Reading a nanobody interface on a GATA-type domain, one replacement at a time

The target is a GATA-type domain-containing protein from Streptomycetaceae; the sequence used here may be one domain of it. The binder is a nanobody, a single antibody domain that reaches its target mainly through three loops, CDR1, CDR2 and CDR3. Residues are numbered sequentially along each chain.

Target sequence: MEHELRAEYADGFSPEDADAVVKTWHVVREAGTTGMCGRELSPAAATRSADDWGKGGVPICHSCGALYLRESP

Starting nanobody: QVQLVESGGGLVQAGDSLRLSCAASGRTSRIFEVAWFRQAPGKEREFVAAIIWRSGRTYYADSVRGRFTISKDNAKNTVNLRMNSLKSEDTAIYYCAALVLEDDDDDPYGPSTLYWGQGTQVTVSS

Predicted structure:
Amino acid sequence: MEHELRAEYADGFSPEDADAVVKTWHVVREAGTTGMCGRELSPAAATRSADDWGKGGVPICHSCGALYLRESP
Amino acid sequence: QVQLVESGGGLVQAGDSLRLSCAASGRTSRIFEVAWFRQAPGKEREFVAAIIWRSGRTYYADSVRGRFTISKDNAKNTVNLRMNSLKSEDTAIYYCAALVLEDDDDDPYGPSTLYWGQGTQVTVSS
Repeated sequence: MEHELRAEYADGFSPEDADAVVKTWHVVREAGTTGMCGRELSPAAATRSADDWGKGGVPICHSCGALYLRESP
Repeated sequence: QVQLVESGGGLVQAGDSLRLSCAASGRTSRIFEVAWFRQAPGKEREFVAAIIWRSGRTYYADSVRGRFTISKDNAKNTVNLRMNSLKSEDTAIYYCAALVLEDDDDDPYGPSTLYWGQGTQVTVSS
């Protein structure tokens, strides 16, 4: 099952903003818009590789992080 | 910032027991979850066991369930992995990892960072 990270933006920003600030990243399945934590995310939100989790400077929703930690290979 | 140091690895015989420790230092009050992973030569790192700091709830990979026990010692900020009935396939470098909350509030969706230790070698000879 493939995973990716999908952005939740800081208050006052949206995916259409050129300088949008990401508050936290959520882990989603198969290009989904629902985080593993159950939170709904914008289908227009930025995505990035799930492999970026665990690198410095990548803030991950801790519910998503806890669940994904146990599903890593 | 959190630092993790594993200890307790070594060379043992199949059937033996071994106890690994993961010592956490730094900003440890915000640890949410600690996990053990292992990586054998030529293989991908794989999940072994985890403990949720607040609840004490534990999780295990199928390959170790019933043989390994994860526990925590709040007073020493350590997590232990007791490994019983060791097999040659348990040979690996064992890493602890900690998921640490970035914010001070109780937001279940709040940001977190994953920290890794340097690893400790476990070798099980037949």

Every structure here is a computed model, and every verdict on binding comes from scoring those models, not from a laboratory measurement.

In the starting model, CDR3 does most of the work. Its Leu99, Leu101 and Leu114 lie against the target's helical surface around His62, Ala66 and Leu69, while Tyr109 sits among the target's Cys37, Arg39 and Cys61. Binder Asp107 forms a salt bridge with target Lys23, and the backbone around binder Pro108 to Ser112 hydrogen-bonds to target Ile60, His62 and Ser63. From CDR1, Glu33 pairs with target Arg70, which also meets binder Ala50 and Tyr59 from CDR2. This design is the first baseline; a mutant replaces it only by scoring better.

1. Q: CDR3 Leu101 rests on the target's His62. What does Leu101→Val, a slightly smaller greasy side chain, do? A: Predicted affinity is essentially unchanged, and the baseline stays. Val101 still meets His62, although binder Phe32 loses its own contact there. The shorter side chain probably still covers enough of the histidine.

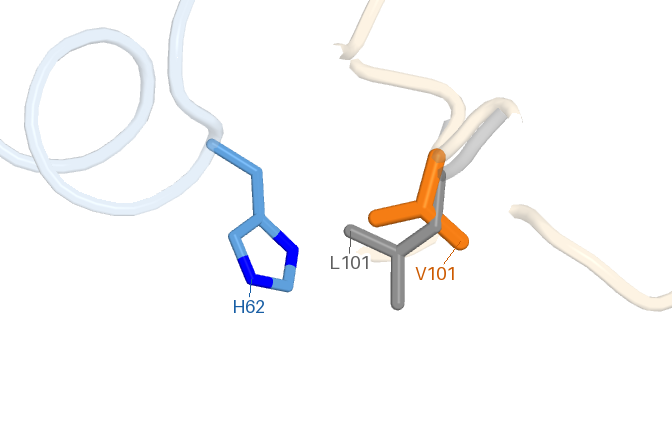
Leu101→Val beside the target's His62, with the old side chain gray, the new one orange and the target residue blue. Dashes in these pictures mark polar contacts in a single prediction; the text counts only contacts that most of the models share.

2. Q: Two replacements come together. Glu33→Leu removes a CDR1 side chain that touches target Ala66 and Leu69 and pairs with Arg70; Leu114→Ile reshapes a CDR3 side chain set against target Trp53, Gly54 and Leu69. How does the mutant fare? A: It is predicted to bind more weakly, so the baseline stays. The model gives no reliable placement, hence no new contacts to read. Losing the charge partner for Arg70 may contribute, but the two replacements cannot be separated.

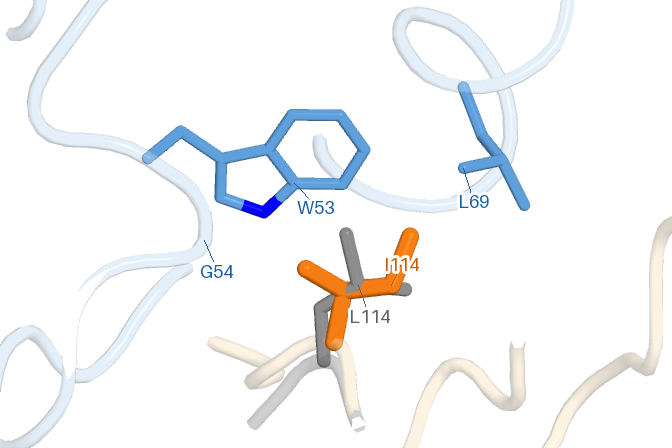
Leu114→Ile, laid onto the earlier design's pose, near the target's Trp53, Gly54 and Leu69.

3. Q: Glu33→Val again removes the partner of target Arg70, now alongside Ser112→Ala. In CDR3, Ser112 touches target His62 and hydrogen-bonds to Ile60's backbone through both its side chain and its own backbone. What follows? A: The mutant scores far below the baseline, which is kept. Its placement is too uncertain to list contacts. Both replacements remove polar groups that were in use, a plausible cost, but the pair does not show which matters more.

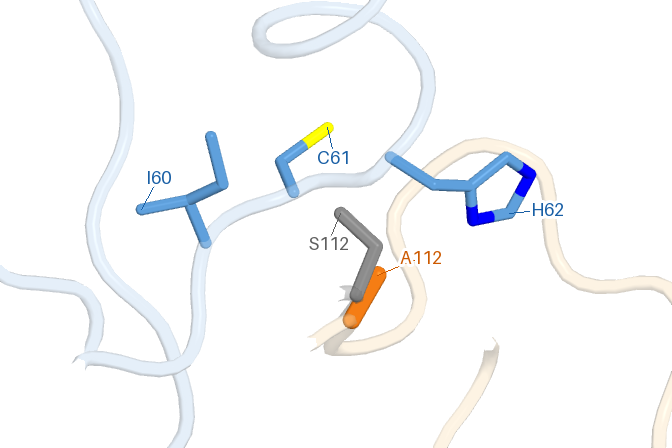
Ser112→Ala near the target's Ile60, Cys61 and His62.

4. Q: CDR2 Ile52 only grazes target Arg70. Does Ile52→Glu, which brings a negative charge near that positive residue, change anything? A: Hardly: the mutant scores level with the baseline, which remains. Glu52 also just grazes Arg70, with no salt bridge modelled. Elsewhere, binder Leu99 gains target Leu69, Pro111 gains Thr24, and Leu114 loses Leu69. Opposite charge alone apparently adds little at so marginal a contact.

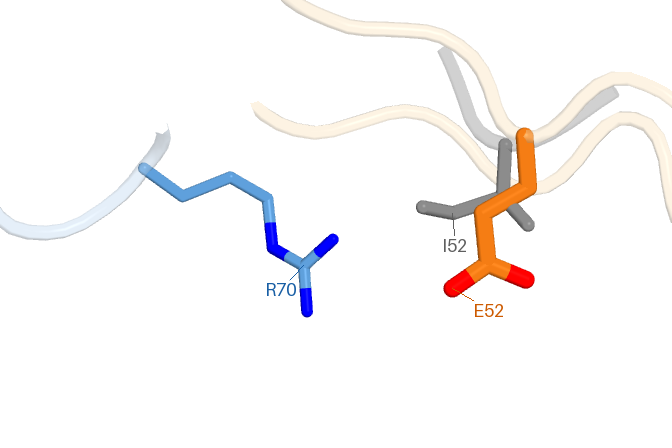
Ile52→Glu near the target's Arg70.

5. Q: Leu99→Val trims a CDR3 side chain resting on target Gly65 and Ala66, while Tyr109→Leu removes the aromatic ring lying among target Cys37, Arg39 and Cys61. Where does this mutant land? A: Predicted affinity decreases sharply, and the baseline is unchanged. No dependable pose emerges. Both new side chains are smaller, so lost coverage is a reasonable suspicion, though blame cannot be divided between them.

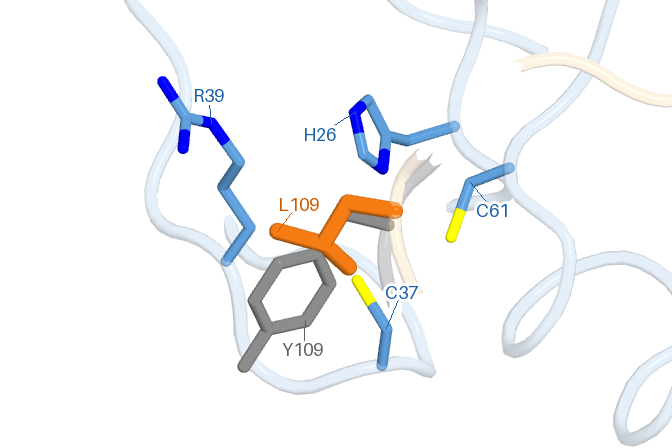
Tyr109→Leu near the target's His26, Cys37, Arg39 and Cys61.

6. Q: CDR3 Thr113 has no steady contact with the target. What happens with Thr113→Ile? A: The mutant is predicted to bind more tightly and becomes the baseline. Ile113 now lies against target Gly57, Val58 and Pro59, while binder Leu114 gives up Gly54. The gain probably reflects a larger, fully nonpolar side chain meeting a largely nonpolar stretch.

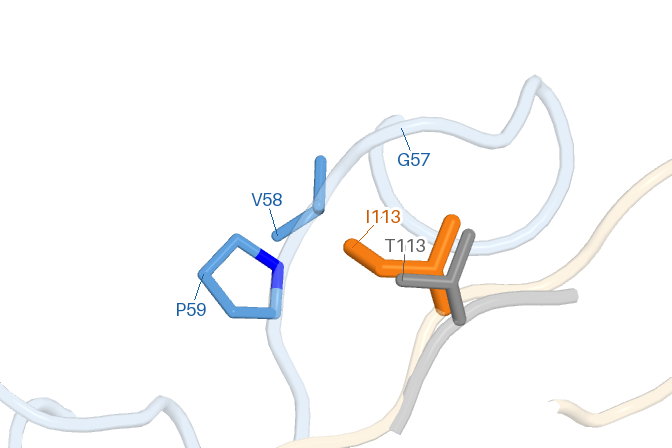
Thr113→Ile near the target's Gly57, Val58 and Pro59.

7. Q: CDR3 Glu102 skims target Pro59. Could the aromatic ring of Glu102→Tyr make more of that proline? A: The mutant scores below the baseline, which holds. Tyr102 settles into no steady contact with the target. So slight a loss of contact does not really explain the result.

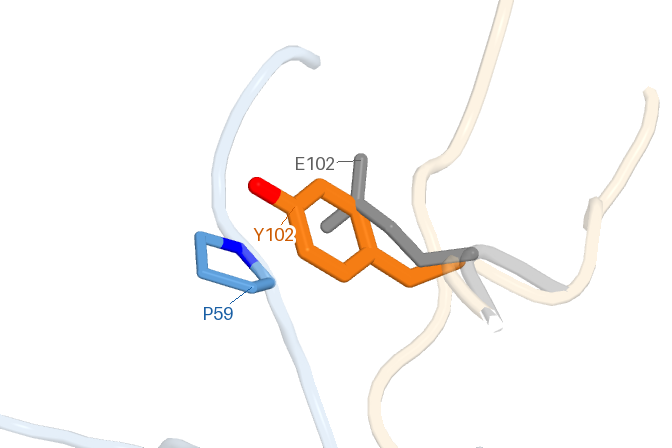
Glu102→Tyr near the target's Pro59.

8. Q: Ala35→Ile enlarges a CDR1 side chain that touches target Leu69, and Ile113→Met swaps the side chain now on target Gly57, Val58 and Pro59 for a longer, more flexible one. Better or worse? A: Worse: predicted affinity decreases, and the baseline carries on. Both new residues keep their predecessors' contacts. Binder Glu33 loses Leu69, while Pro108 gains a backbone hydrogen bond to His62. These small shifts do not settle the cause, or which replacement is responsible.

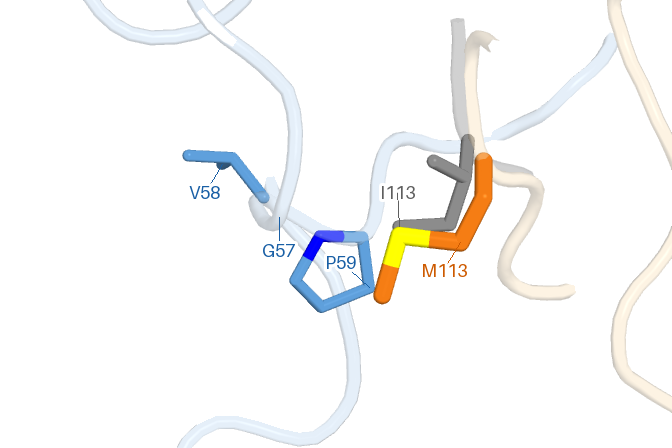
Ile113→Met near the target's Gly57, Val58 and Pro59.

9. Q: Leu99→Phe puts a bulkier ring over target Gly65 and Ala66, and Pro108→Ala alters a CDR3 residue whose backbone hydrogen-bonds to target Ser63. What is the outcome? A: The mutant is predicted to bind far more weakly, leaving the baseline in place. The model cannot place it with confidence. Phenylalanine may be too large for the space leucine fills, but the change at Pro108 is an equally open explanation.

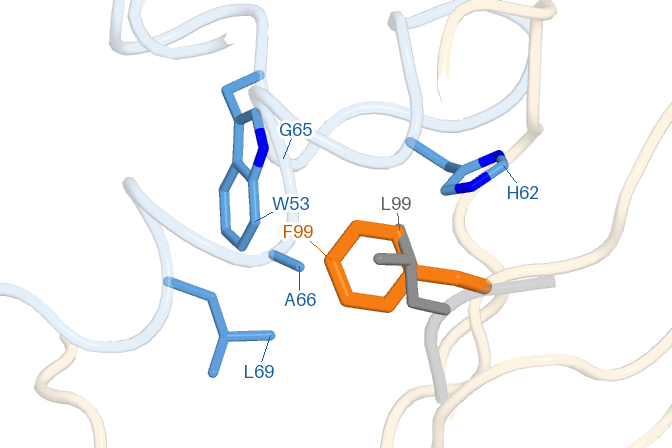
Leu99→Phe near the target's Trp53, His62, Gly65, Ala66 and Leu69.

10. Q: Ser112→Ala returns, this time alone. The serine still touches target His62 and bonds to Ile60's backbone through side chain and backbone alike. How much does its hydroxyl matter? A: Enough that the mutant scores below the baseline, which stays. Ala112 keeps the backbone bond to Ile60 and the contact with His62, but the side-chain hydrogen bond is gone. Binder Thr113's successor, Ile113, is still present, and Gly110 gains a backbone bond to His62. The missing hydroxyl is the likeliest reason for the drop.

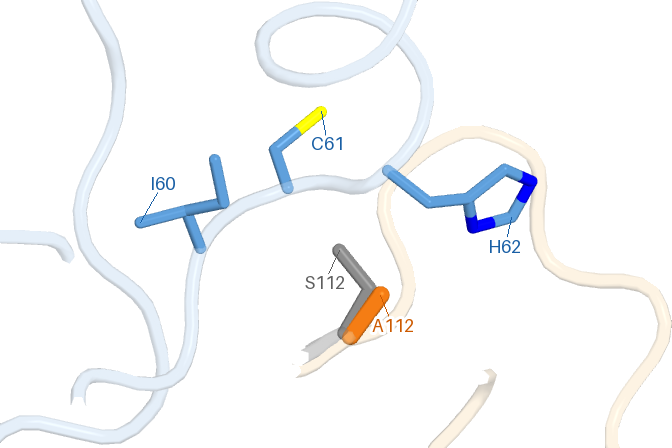
Ser112→Ala near the target's Ile60, Cys61 and His62.

11. Q: Ser112→Asn keeps a polar side chain at the same place, but a larger one. Can it stand in for serine against target Ile60 and His62? A: Apparently not: predicted affinity decreases greatly, and the baseline survives. No trustworthy set of contacts is available. Since asparagine can also hydrogen-bond, its extra size is the likelier problem.

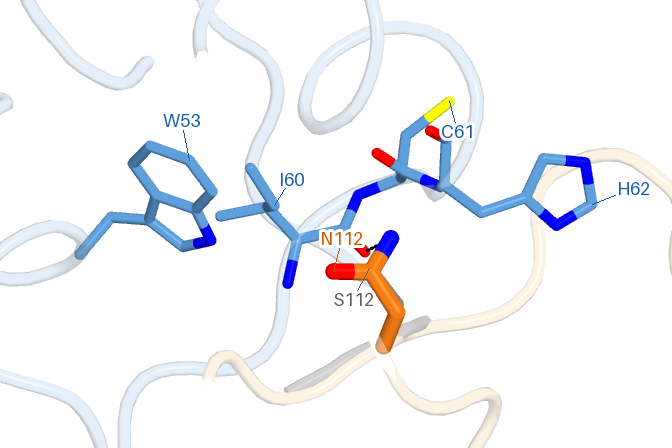
Ser112→Asn near the target's Trp53, Ile60, Cys61 and His62.

12. Q: Two CDR3 replacements arrive together. Asp106→Gly removes a charged side chain with no steady target contact; Gly110→Thr adds a side chain where the backbone already bonds to target His62. What does the pair do? A: It scores above the baseline and takes its place. Thr110 keeps its backbone bonding to His62 and gains a further backbone hydrogen bond there. Tyr109 picks up target His26, Pro111 picks up Thr24, and Pro108 exchanges one bond to Ser63 for one to His62. The contacts do not reveal how the benefit divides between the two.

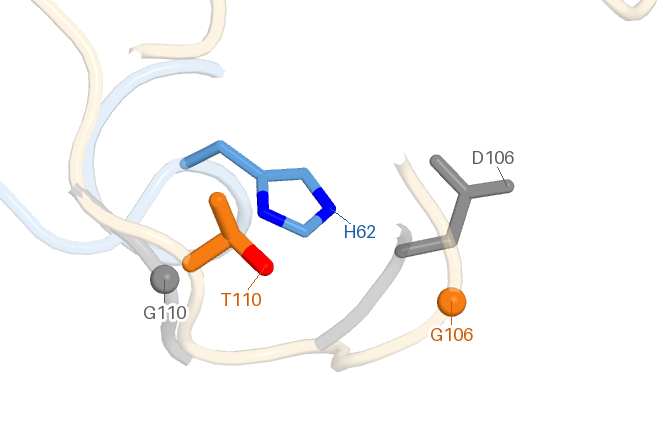
Gly110→Thr and Asp106→Gly near the target's His62.

13. Q: CDR3 Tyr109 now touches target His26, Cys37, Arg39 and Cys61. Will Tyr109→Ile, greasy but not aromatic, serve? A: The mutant is predicted to bind far more weakly, and the baseline stands. Ile109 still reaches His26, Arg39 and Cys61 but loses Cys37. With most contacts retained, the missing aromatic ring is a likely reason.

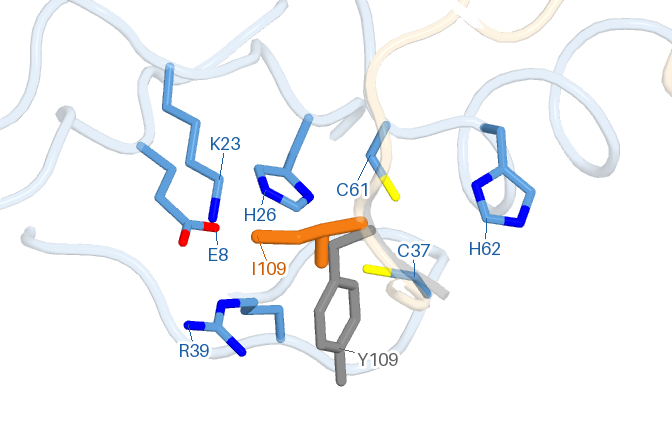
Tyr109→Ile near the target's Glu8, Lys23, His26, Cys37, Arg39, Cys61 and His62.

14. Q: Leu99→Arg places a long positive side chain over target Gly65 and Ala66, and Pro111→Ala shrinks a CDR3 residue touching target Thr24. What is the effect? A: The mutant falls far below the baseline in predicted affinity, so nothing is carried forward. It has no reliable pose. A charge set against small, nonpolar residues is a plausible cause, though Pro111→Ala may share it.

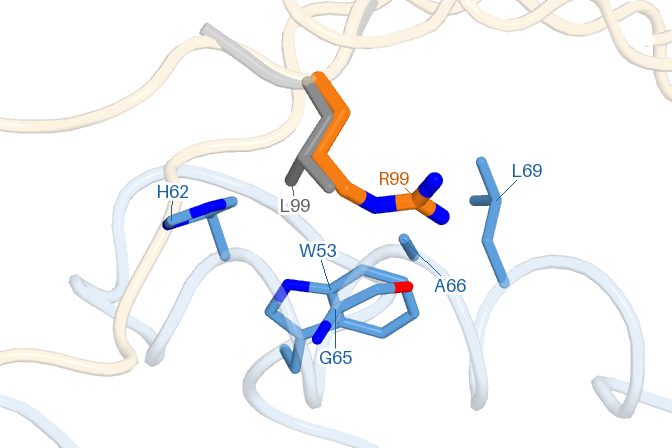
Leu99→Arg, laid onto the earlier design's pose, near the target's Trp53, His62, Gly65, Ala66 and Leu69.

15. Q: Glu33→Val gives up the salt bridge to target Arg70 and the contacts with Ala66 and Leu69, while Ala50→Tyr enlarges a CDR2 residue that touches Arg70. Does the exchange pay? A: Yes: the mutant is predicted to bind more tightly and is the new baseline. Val33 only brushes Ala66 and Leu69, and Ala35 loses Leu69. Tyr50, however, covers Ala66, Leu69 and Arg70, and its side chain hydrogen-bonds to Arg70 and to Ala66's backbone. These new contacts probably outweigh the lost charge pair, although the two replacements are never separated.

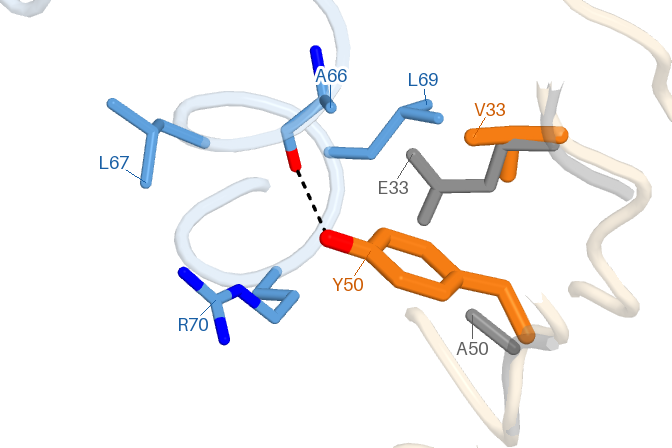
Ala50→Tyr and Glu33→Val near the target's Ala66, Leu67, Leu69 and Arg70.

16. Q: Tyr109→Phe keeps the ring among target His26, Cys37, Arg39 and Cys61 but drops the hydroxyl. Is that group needed? A: It seems not, as the mutant scores about the same; the baseline is retained. Phe109 touches the same four residues, which suggests that the ring matters more than the hydroxyl.

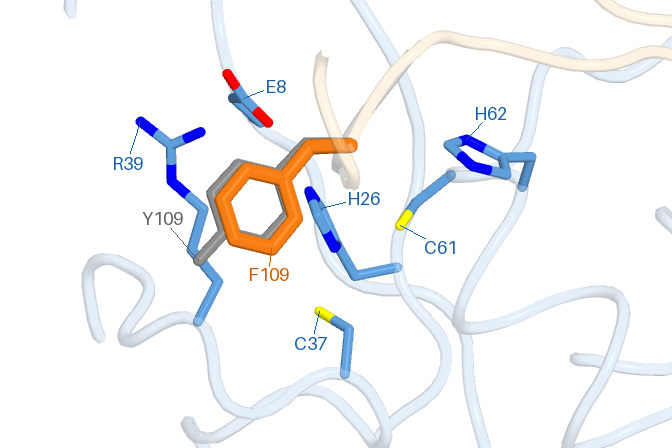
Tyr109→Phe near the target's Glu8, His26, Cys37, Arg39, Cys61 and His62.

The overall best is the mutant from trial 15, which carries Glu33→Val, Ala50→Tyr, Asp106→Gly, Gly110→Thr and Thr113→Ile. It is predicted to bind much more tightly than the starting design, with moderate confidence in the modelled interface.

Final nanobody: QVQLVESGGGLVQAGDSLRLSCAASGRTSRIFVVAWFRQAPGKEREFVAYIIWRSGRTYYADSVRGRFTISKDNAKNTVNLRMNSLKSEDTAIYYCAALVLEDDDGDPYTPSILYWGQGTQVTVSS

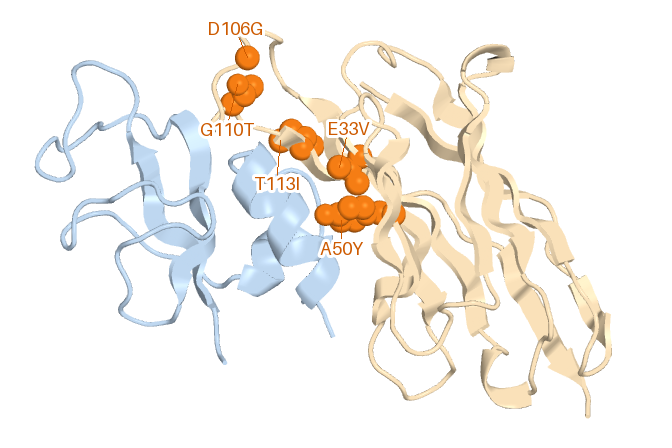
The whole final complex, with the target pale blue, the binder pale orange and the side chains that differ from the start shown as orange spheres.

What this target wants from a binder

The predictions favor an aromatic side chain at position 109, against the target's His26, Cys37, Arg39 and Cys61: tyrosine and phenylalanine do equally well, while isoleucine alone is far worse. At 112 they favor serine, small enough to fit and able to hydrogen-bond to Ile60's backbone. Alanine loses that bond, and asparagine fares worse still. At 113, isoleucine suits the nonpolar stretch from Gly57 to Pro59; methionine offers no sign of improvement, though it was tried only alongside Ala35→Ile.

Leucine is the safest choice at 99, over Gly65 and Ala66. Valine, phenylalanine and arginine all accompany large losses, but always with a second replacement. Near Arg70, tyrosine at 50 looks valuable, and with it in place the design does without Glu33's salt bridge; that pairing remains untested in its parts. Positions 101 and 52 tolerate the single changes tried, whereas tyrosine at 102 is best avoided. The salt bridge from binder Asp107 to target Lys23 persists in the final model, but no replacement tests it.